Reading a minibinder's interface with an N-acetyltransferase domain protein

The starting design is a 65-residue minibinder: MELDLNEEISEEDLNDFLQENEGLGYRAYKWIIKQGKKSYTVAEIKEYIREMKEEKGPDYDARPT

Its target is an N-acetyltransferase domain-containing protein: MLKDIIIRTFQKEDLEQVLQLFYETVHTVNAKDYNVLQLQAWAPDRLDRERWLESLEKNICYVADYKGVIVGFGDYNDEHYVDRLFTHKGYQGKGIASYILQKLEKEAVKLQHREIYTETSITAKPFFERNGYICLKEQKKQHNGQIFINYVMKKIAFS

The predicted pose of the binder on its target:
């Protein structure tokens, strides 16, 4: 991971950068596995800012802050899911997502959650496998008029 | 094709039914089977989906990842 990256709790002032990071990463990084209609359905030009803020503040949420630029974020919800995990399109392959994931998993252990779940994209599945998640099933879901394949994955948290 | 509201969907088939007919996945399946029934009518499933969305929000289990 790059020097000077700080992993810290999400704050309301981070919202605009987080939304932009999500949008750009979906439309660039995920474009290798998803077609244009799927990308537009997943990350439309207008995201629901109020719903995003509400969930990011409700969940345990970390951002990766590199000299004032948000280069990653992820959150963990009360249903034992790693709900979102994204790295800035310009900062891929630098260990940022792994560090955020480790922080989230540490919080799950503090909460005495024995199993940690995620539902991951085709793109991110190998990343979660490398981090000790096993695939329980593949599923098809509809979102904004498009069908997506995702994977239900689980990791046993150590006590 | 319209579904028969009285058709019964077993617990074992519910997850696939939700994916094929409602665009919902494993989280919605887990929420519904908490009702503890071995089977559900299509009408019951639709009502449980409405209840789930009222409790969890309209986009619950609808996101692609």
């Amino acid at each position: 991971m790059l020097k000077d990256i700080i992993i810290r709790t999400f704050q309301k002032e981070d919202l605009e950068q987080v939304l932009q990071l999500f949008y750009e990463t979906v439309h660039t990084v995920n474009a290798k596995d998803y077609n244009v209609l799927q990308l537009q359905a997943w990350a439309p030009d207008r995201l629901d800012r109020e719903r995003w803020l509400e969930s990011l503040e409700k969940n345990i949420c970390y951002v990766a802050d590199y000299k004032g630029v948000i280069v990653g974020f992820g959150d963990y919800n009360d249903e034992h899911y790693v709900d979102r995990l994204f790295t800035h399109k310009g900062y891929q392959g630098k260990g940022i997502a792994s560090y955020i994931l480790q922080k989230l998993e540490k919080e799950a252990v503090k909460l005495q959650h024995r199993e940690i779940y995620t539902e991951t994209s085709i793109t991110a599945k190998p990343f979660f496998e490398r981090n000790g998640y096993i695939c329980l099933k593949e599923q098809k879901k509809q979102h904004n008029g498009q069908i997506f394949i995702n994977y239900v994955m689980k990791k046993i948290a150590f006590s | 094709m319209e579904l028969d509201l009285n058709e019964e969907i077993s617990e074992e088939d519910l997850n696939d039914f939700l994916q094929e007919n409602e665009g919902l996945g494993y989280r919605a399946y887990k929420w519904i089977i908490k009702q503890g029934k071995k089977s559900y009518t299509v009408a019951e499933i639709k009502e449980y989906i409405r209840e789930m969305k009222e409790e969890k929000g309209p986009d619950y289990d609808a996101r692609p990842t």

Every structure and outcome here is computed, and no binding has been measured.

The binder's second helix lies against target strands, with Tyr26 on target Val152 and Arg27 pairing with target Glu79 and Asp83. Its tail runs past target Lys141 and His143 and ends against target Trp42. Mutations are always in the binder, and each variant is made from the running best and compared with it.

Problem: What is the predicted net effect on binding of Arg63 to Ile with Thr65 to Val?

Solution: A net loss, with no reliable placement of the binder. Ile cannot replace Arg63's salt bridge to target Asp83, and Val removes a hydroxyl beside target Thr120 and Ser121. Either mutation could be responsible.

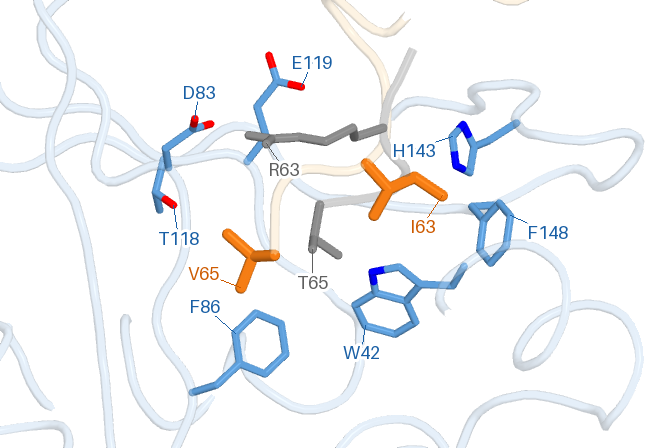
Arg63 to Ile and Thr65 to Val near target Trp42, Asp83 and Glu119, with old side chains gray, new ones orange and target residues blue. Only one of the repeated predictions is pictured each time, with dashes for its possible hydrogen bonds; only those that persist from model to model count as bonds in the text.

Problem: Is Gln19 to Arg predicted to weaken or strengthen the binder's grip?

Solution: It weakens it greatly, leaving the docking uncertain. Gln19, in the first helix, rests on target Gln139 and hydrogen-bonds to the backbone of target Lys140. A positive charge may be unwelcome among these lysines.

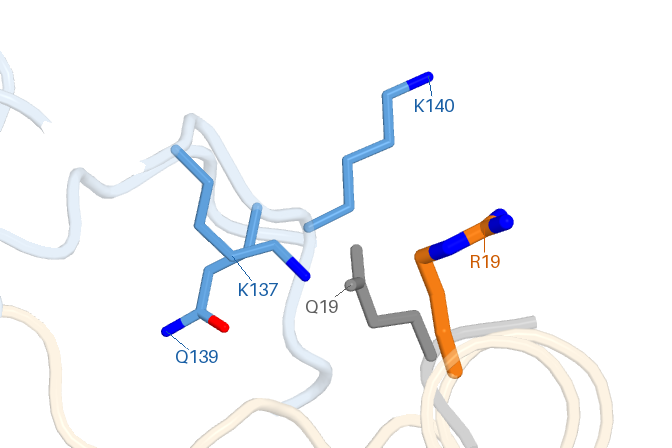
Gln19 to Arg near target Lys137, Gln139 and Lys140.

Problem: What happens to predicted affinity with Asp61 to Glu and Ala62 to Gln?

Solution: It falls, and no dependable pose emerges. The original tail residues make backbone hydrogen bonds to target Lys141 and His143, and Asp61 pairs with that lysine's charge. Longer side chains at either position may upset the fit.

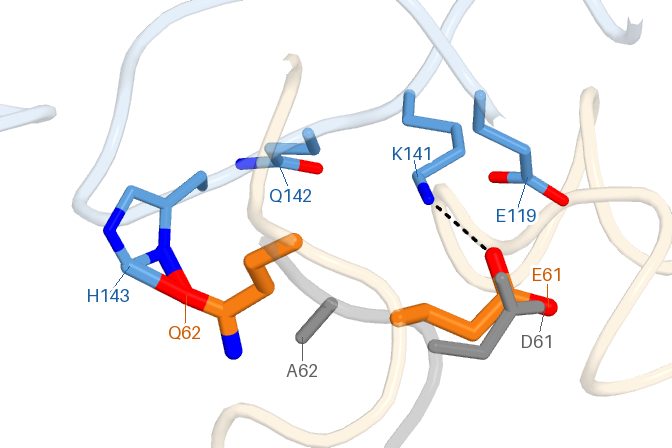
Asp61 to Glu and Ala62 to Gln near target Lys141 and His143.

Problem: Would a variant with Gly25 to Asp and Pro64 to Phe be expected to bind less well?

Solution: No, better, and both mutations are kept. Gly25, just before the second helix, only grazes the target, whereas Asp forms a salt bridge with target Lys141 and a hydrogen bond with target Gln139. Phe64 retains proline's packing on target Trp42 and Phe148 and adds target Glu119, Ser121 and Lys141. Either or both may supply the gain.

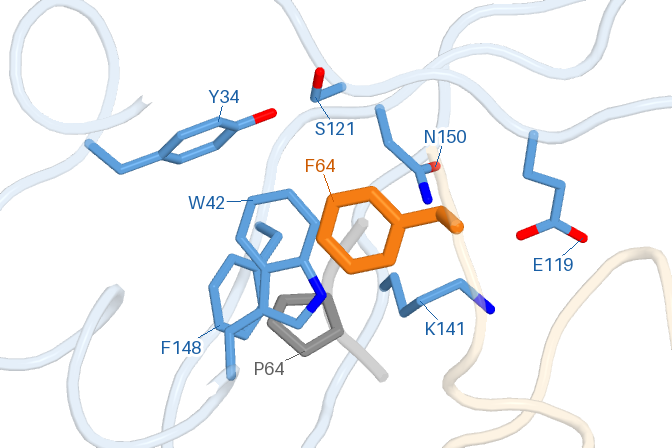
Pro64 to Phe near target Trp42 and Phe148, with the old binder laid onto the new pose.

Problem: Compared with the running best, do Lys34 to Gln and Arg63 to Glu improve predicted binding?

Solution: No, it declines sharply, and the binder's position becomes uncertain. Lys34, in the second helix, pairs with target Glu79, and Arg63 with target Asp83. Removing both positive charges and adding a negative one probably suits this acidic patch poorly.

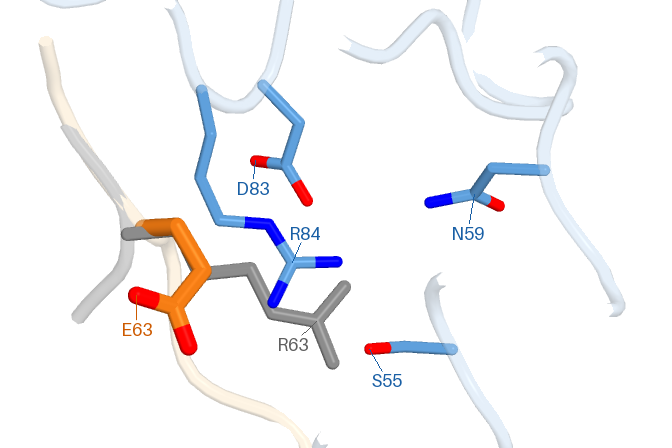
Arg63 to Glu near target Asp83 and Arg84.

Problem: How does Gly23 to Asn with Thr65 to Val look for predicted binding?

Solution: Promising: it improves, and both are carried forward. Gly23, in a loop, hardly reaches target Gln142, but Asn hydrogen-bonds to that residue's backbone. Val65 keeps threonine's backbone bonds to target Glu119 and Ser121 and its packing on target Phe128, a plausible neighbor for a nonpolar group. Binder Asp25 now pairs with target Lys137.

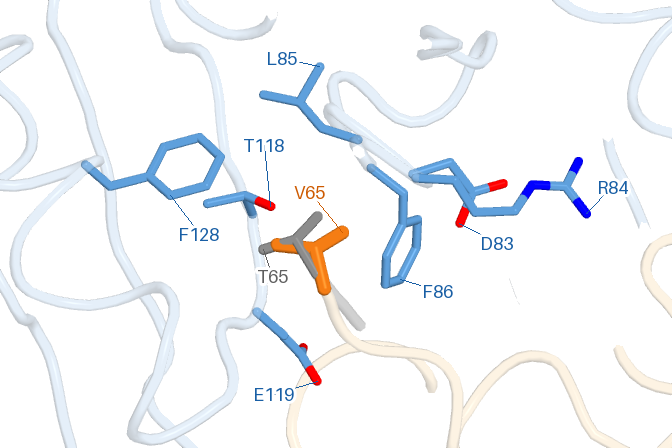
Thr65 to Val near target Arg84, Glu119 and Phe128.

Problem: What net effect on binding is predicted for Tyr26 to Val?

Solution: A large loss. Val still touches target Val152, but the packing on target Tyr117 and the backbone hydrogen bond to target Gln139 disappear. A short, branched side chain seems unable to span the strand surface the ring covers.

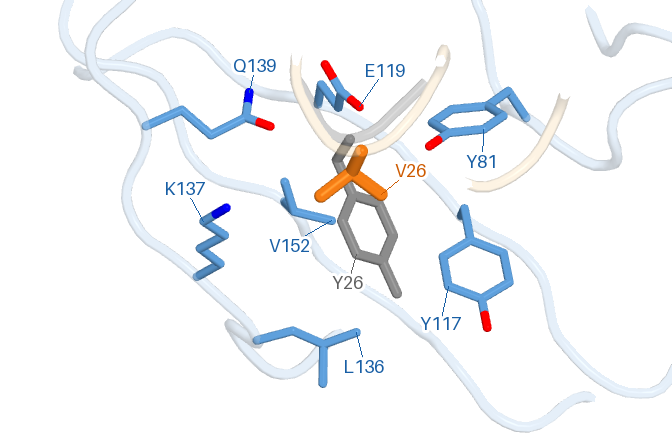
Tyr26 to Val near target Tyr117, Gln139 and Val152.

Problem: Does Trp31 to Tyr weaken or strengthen the modelled grip?

Solution: It weakens it. Trp31, in the second helix, lies against target Glu79, which the smaller ring scarcely reaches. Binder Lys30 also loses a hydrogen bond to target Tyr117.

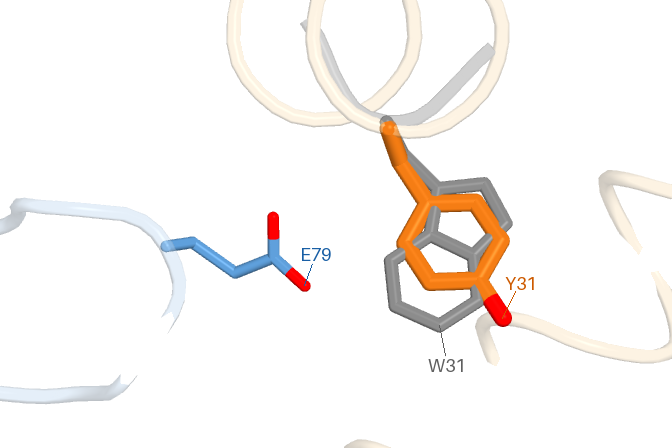
Trp31 to Tyr beside target Glu79.

Problem: What happens to predicted affinity with Lys53 to Arg and Ala62 to Ser?

Solution: It falls. Position 53, in the third helix, makes no lasting contact either way, and Ser62 rests on target His143 as Ala does. These contacts do not explain the drop, though binder Asp25 loses its salt bridge to target Lys137.

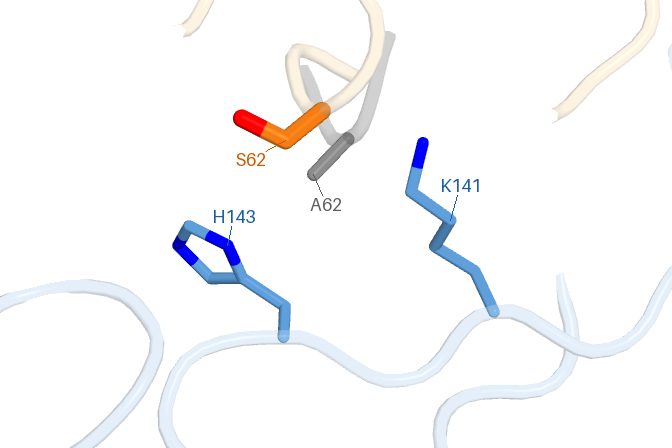
Ala62 to Ser near target Lys141 and His143.

Problem: Would the Phe64 to Met variant be expected to bind less well than the running best?

Solution: No, it is predicted to bind better, and Met stays. It keeps the packing on target Trp42, Ser121, Phe148 and Asn150, gives up target Glu119 and Thr120, and reaches target Tyr34. A flexible nonpolar chain may fit this aromatic pocket better than a rigid ring.

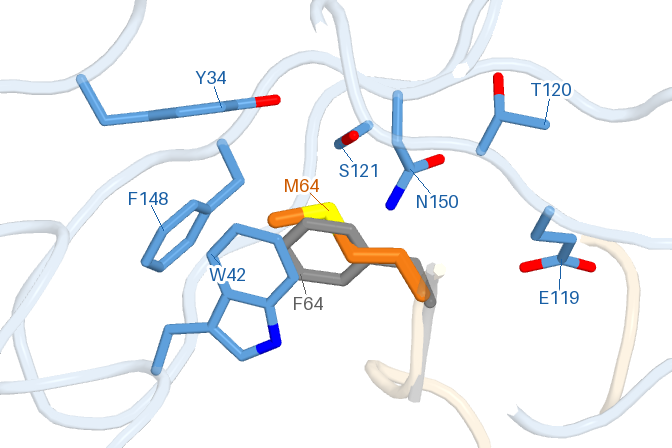
Phe64 to Met among target Tyr34, Trp42 and Phe148.

Problem: Compared with the running best, does Asn23 to Gly improve predicted binding?

Solution: No, it declines steeply. The hydrogen bond to target Gln142's backbone goes, and binder Asp25 swaps target Lys137 for Lys141 while nearing the like charge of target Glu119. This lone reversal suggests that Asn23 steadies the loop and contributed to the earlier gain.

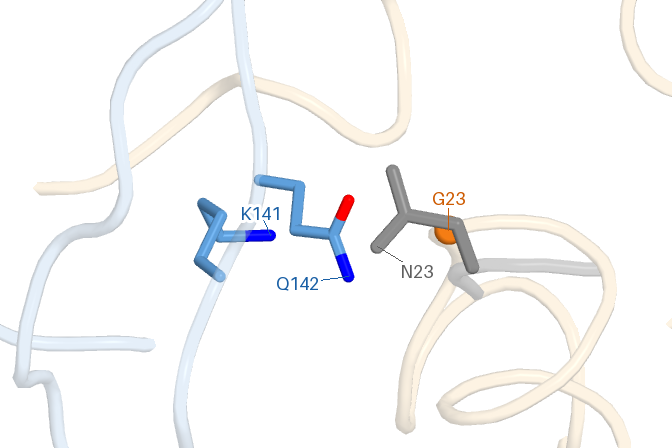
Asn23 to Gly near target Lys141 and Gln142.

Problem: How does Leu5 to Glu with Asn23 to Gly look for predicted binding?

Solution: Very poor. Position 5, in the opening loop, has no persistent target contact with either side chain. The bond to target Gln142 is lost again, and Gly23 alone is enough to produce a large drop.

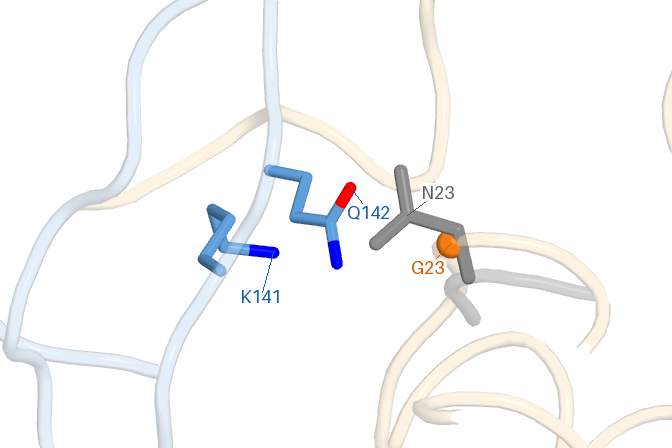
Asn23 to Gly in this double variant, near target Lys141 and Gln142.

Problem: What is the predicted net effect on binding of Asp61 to Pro?

Solution: A large loss, with no trustworthy pose. Asp61 holds target Lys141 through both its charge and its backbone. Proline has no charge or backbone NH and restricts the chain's shape, any of which could dislodge the tail.

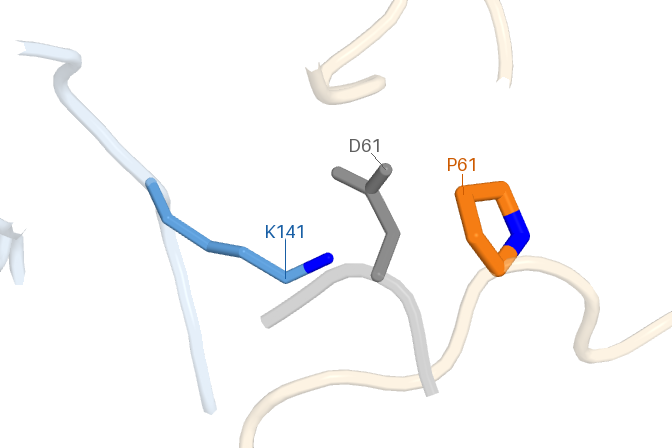
Asp61 to Pro beside target Lys141.

Problem: Is Met64 to Glu expected to weaken or strengthen the grip?

Solution: It weakens it greatly, and the binder cannot be placed reliably. Burying a carboxylate where Met meets target Tyr34, Trp42 and Phe148 would probably cost hydration with little in return.

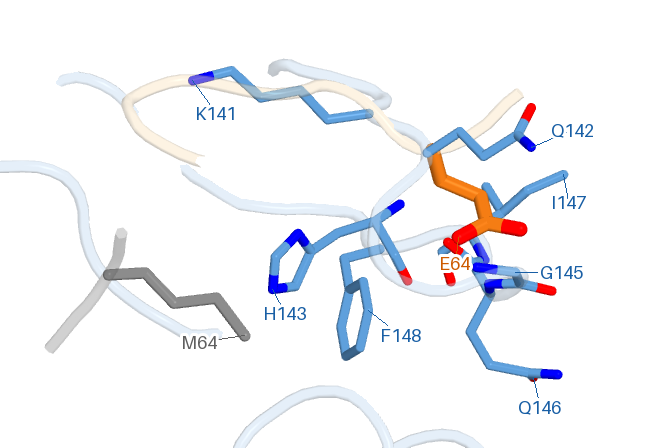
Met64 to Glu near target His143 and Phe148, with the variant laid onto the earlier design's pose.

Problem: What happens to predicted affinity with Trp31 to Arg and Tyr60 to Trp?

Solution: It falls a long way. Arg31 replaces packing on target Glu79 with a salt bridge, while Trp60, in the tail, rests on that glutamate and loses tyrosine's hydrogen bond to target Asn77. Binder Arg27 and Asp25 lose salt bridges to target Glu119 and Lys137, respectively, so the new pairing may disturb more than it adds.

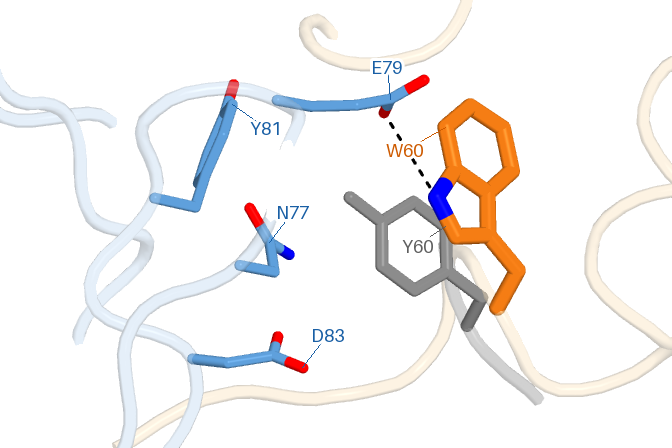
Tyr60 to Trp near target Asn77 and Glu79.

Problem: Would a variant with Glu22 to Phe and Val65 to Pro be expected to bind less well?

Solution: Yes, much less well. Position 22, in the first helix, has no steady contact before or after. The pose shifts, and Pro65 loses valine's backbone bonds to target Glu119 and Ser121 and its packing on target Phe128. Proline is the likelier cause, though it is not tested alone.

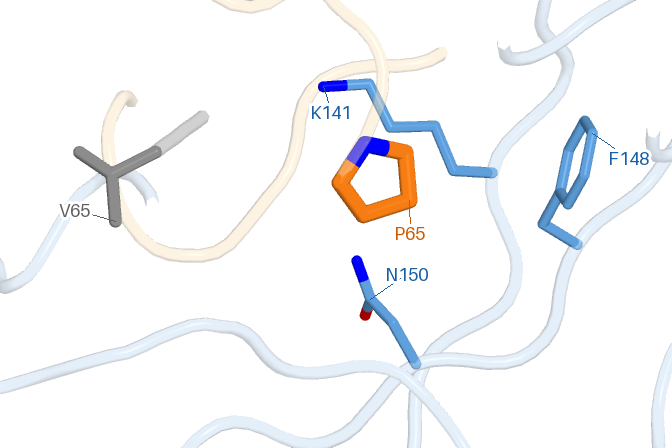
Val65 to Pro near target Lys141, Phe148 and Asn150, with the old binder laid onto the new pose.

Problem: Compared with the running best, do Glu55 to Lys and Met64 to Thr improve predicted binding?

Solution: No, it declines heavily. Lys55, in the third helix, forfeits glutamate's salt bridge to target Lys58. Thr64 hydrogen-bonds to target Asn150 but no longer packs on target Tyr34 or Phe148, probably underfilling the pocket. Their separate costs are unknown.

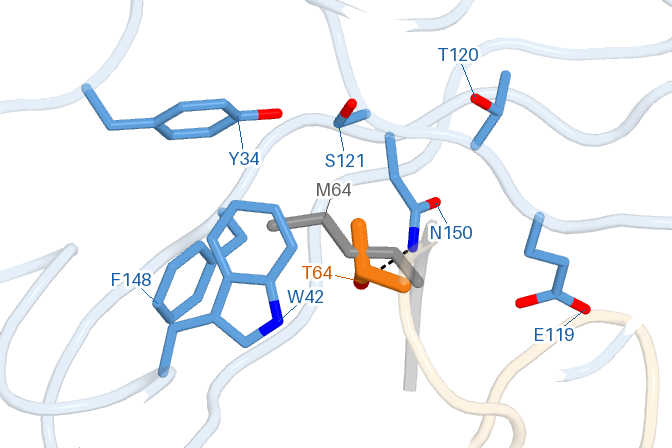
Met64 to Thr among target Tyr34, Trp42, Phe148 and Asn150.

Problem: How does Tyr26 to His with Pro58 to Gln look for predicted binding?

Solution: Poor; it deteriorates. His26 keeps tyrosine's contacts and adds a hydrogen bond to target Tyr81, while Gln58, in the tail, loses only proline's glancing touch on target Arg51. Binder Asn15 loses a hydrogen bond to target Lys137, but the contacts offer no clear explanation.

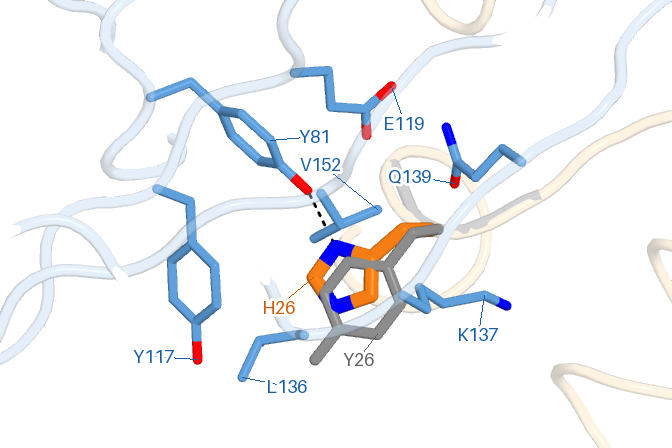
Tyr26 to His near target Tyr81, Tyr117 and Val152.

Problem: What net effect on binding is predicted for Asp25 to Gly with Val65 to Pro?

Solution: A large loss. Gly25 surrenders the salt bridge to target Lys137 and most contact with target Gln139 and Lys141. Pro65 stays against target Phe128 but, lacking a backbone NH, loses the bond to target Glu119. Both mutations may contribute.

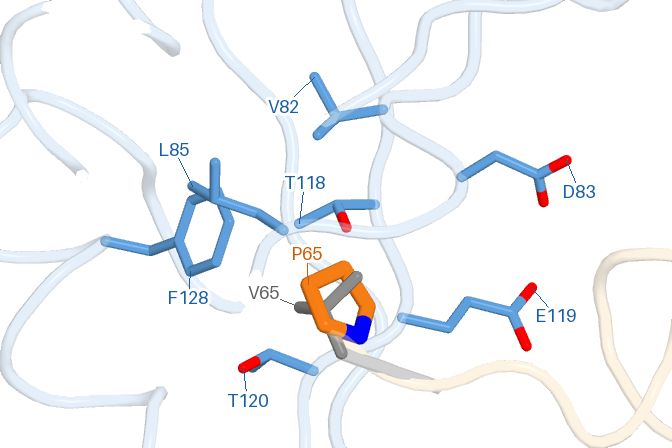
Val65 to Pro near target Leu85, Glu119 and Phe128.

The best design overall carries Gly23 to Asn, Gly25 to Asp, Pro64 to Met and Thr65 to Val. It is predicted to bind far better than the start, with a confidently modelled interface.

Its sequence is: MELDLNEEISEEDLNDFLQENENLDYRAYKWIIKQGKKSYTVAEIKEYIREMKEEKGPDYDARMV

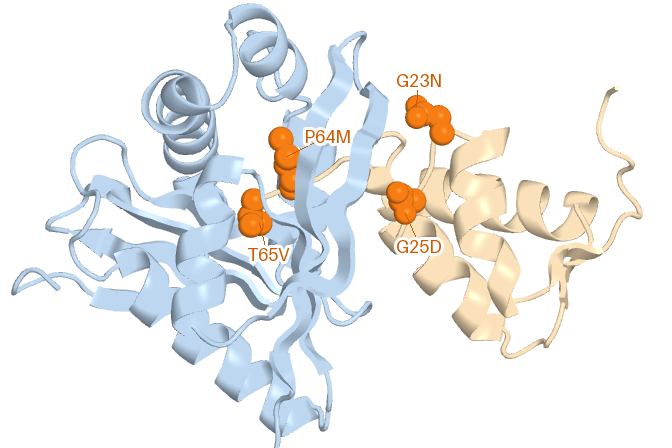
The final complex, with the target pale blue, the binder pale orange and side chains that differ from the start as orange spheres.

The predictions favor a tail ending in nonpolar side chains: flexible Met64 among target Tyr34, Trp42 and Phe148, then Val65 against target Phe128, its backbone bonded to target Glu119 and Ser121. They also favor Asn23 reaching target Gln142's backbone, an aromatic Tyr26 across target Tyr117 and Val152, and the broad ring of Trp31 on target Glu79.

Charges appear best matched locally, though the evidence comes mostly from paired mutations. The binder's acidic Asp25, Glu55 and Asp61 face target lysines, while its basic Arg27, Lys34 and Arg63 face the target's acidic patch of Glu79, Asp83 and Glu119. The predictions disfavor Arg at binder position 19, Gly at 23, Val at 26, Pro at 61 and Glu at 64, and probably also Thr at 64 and Pro at 65.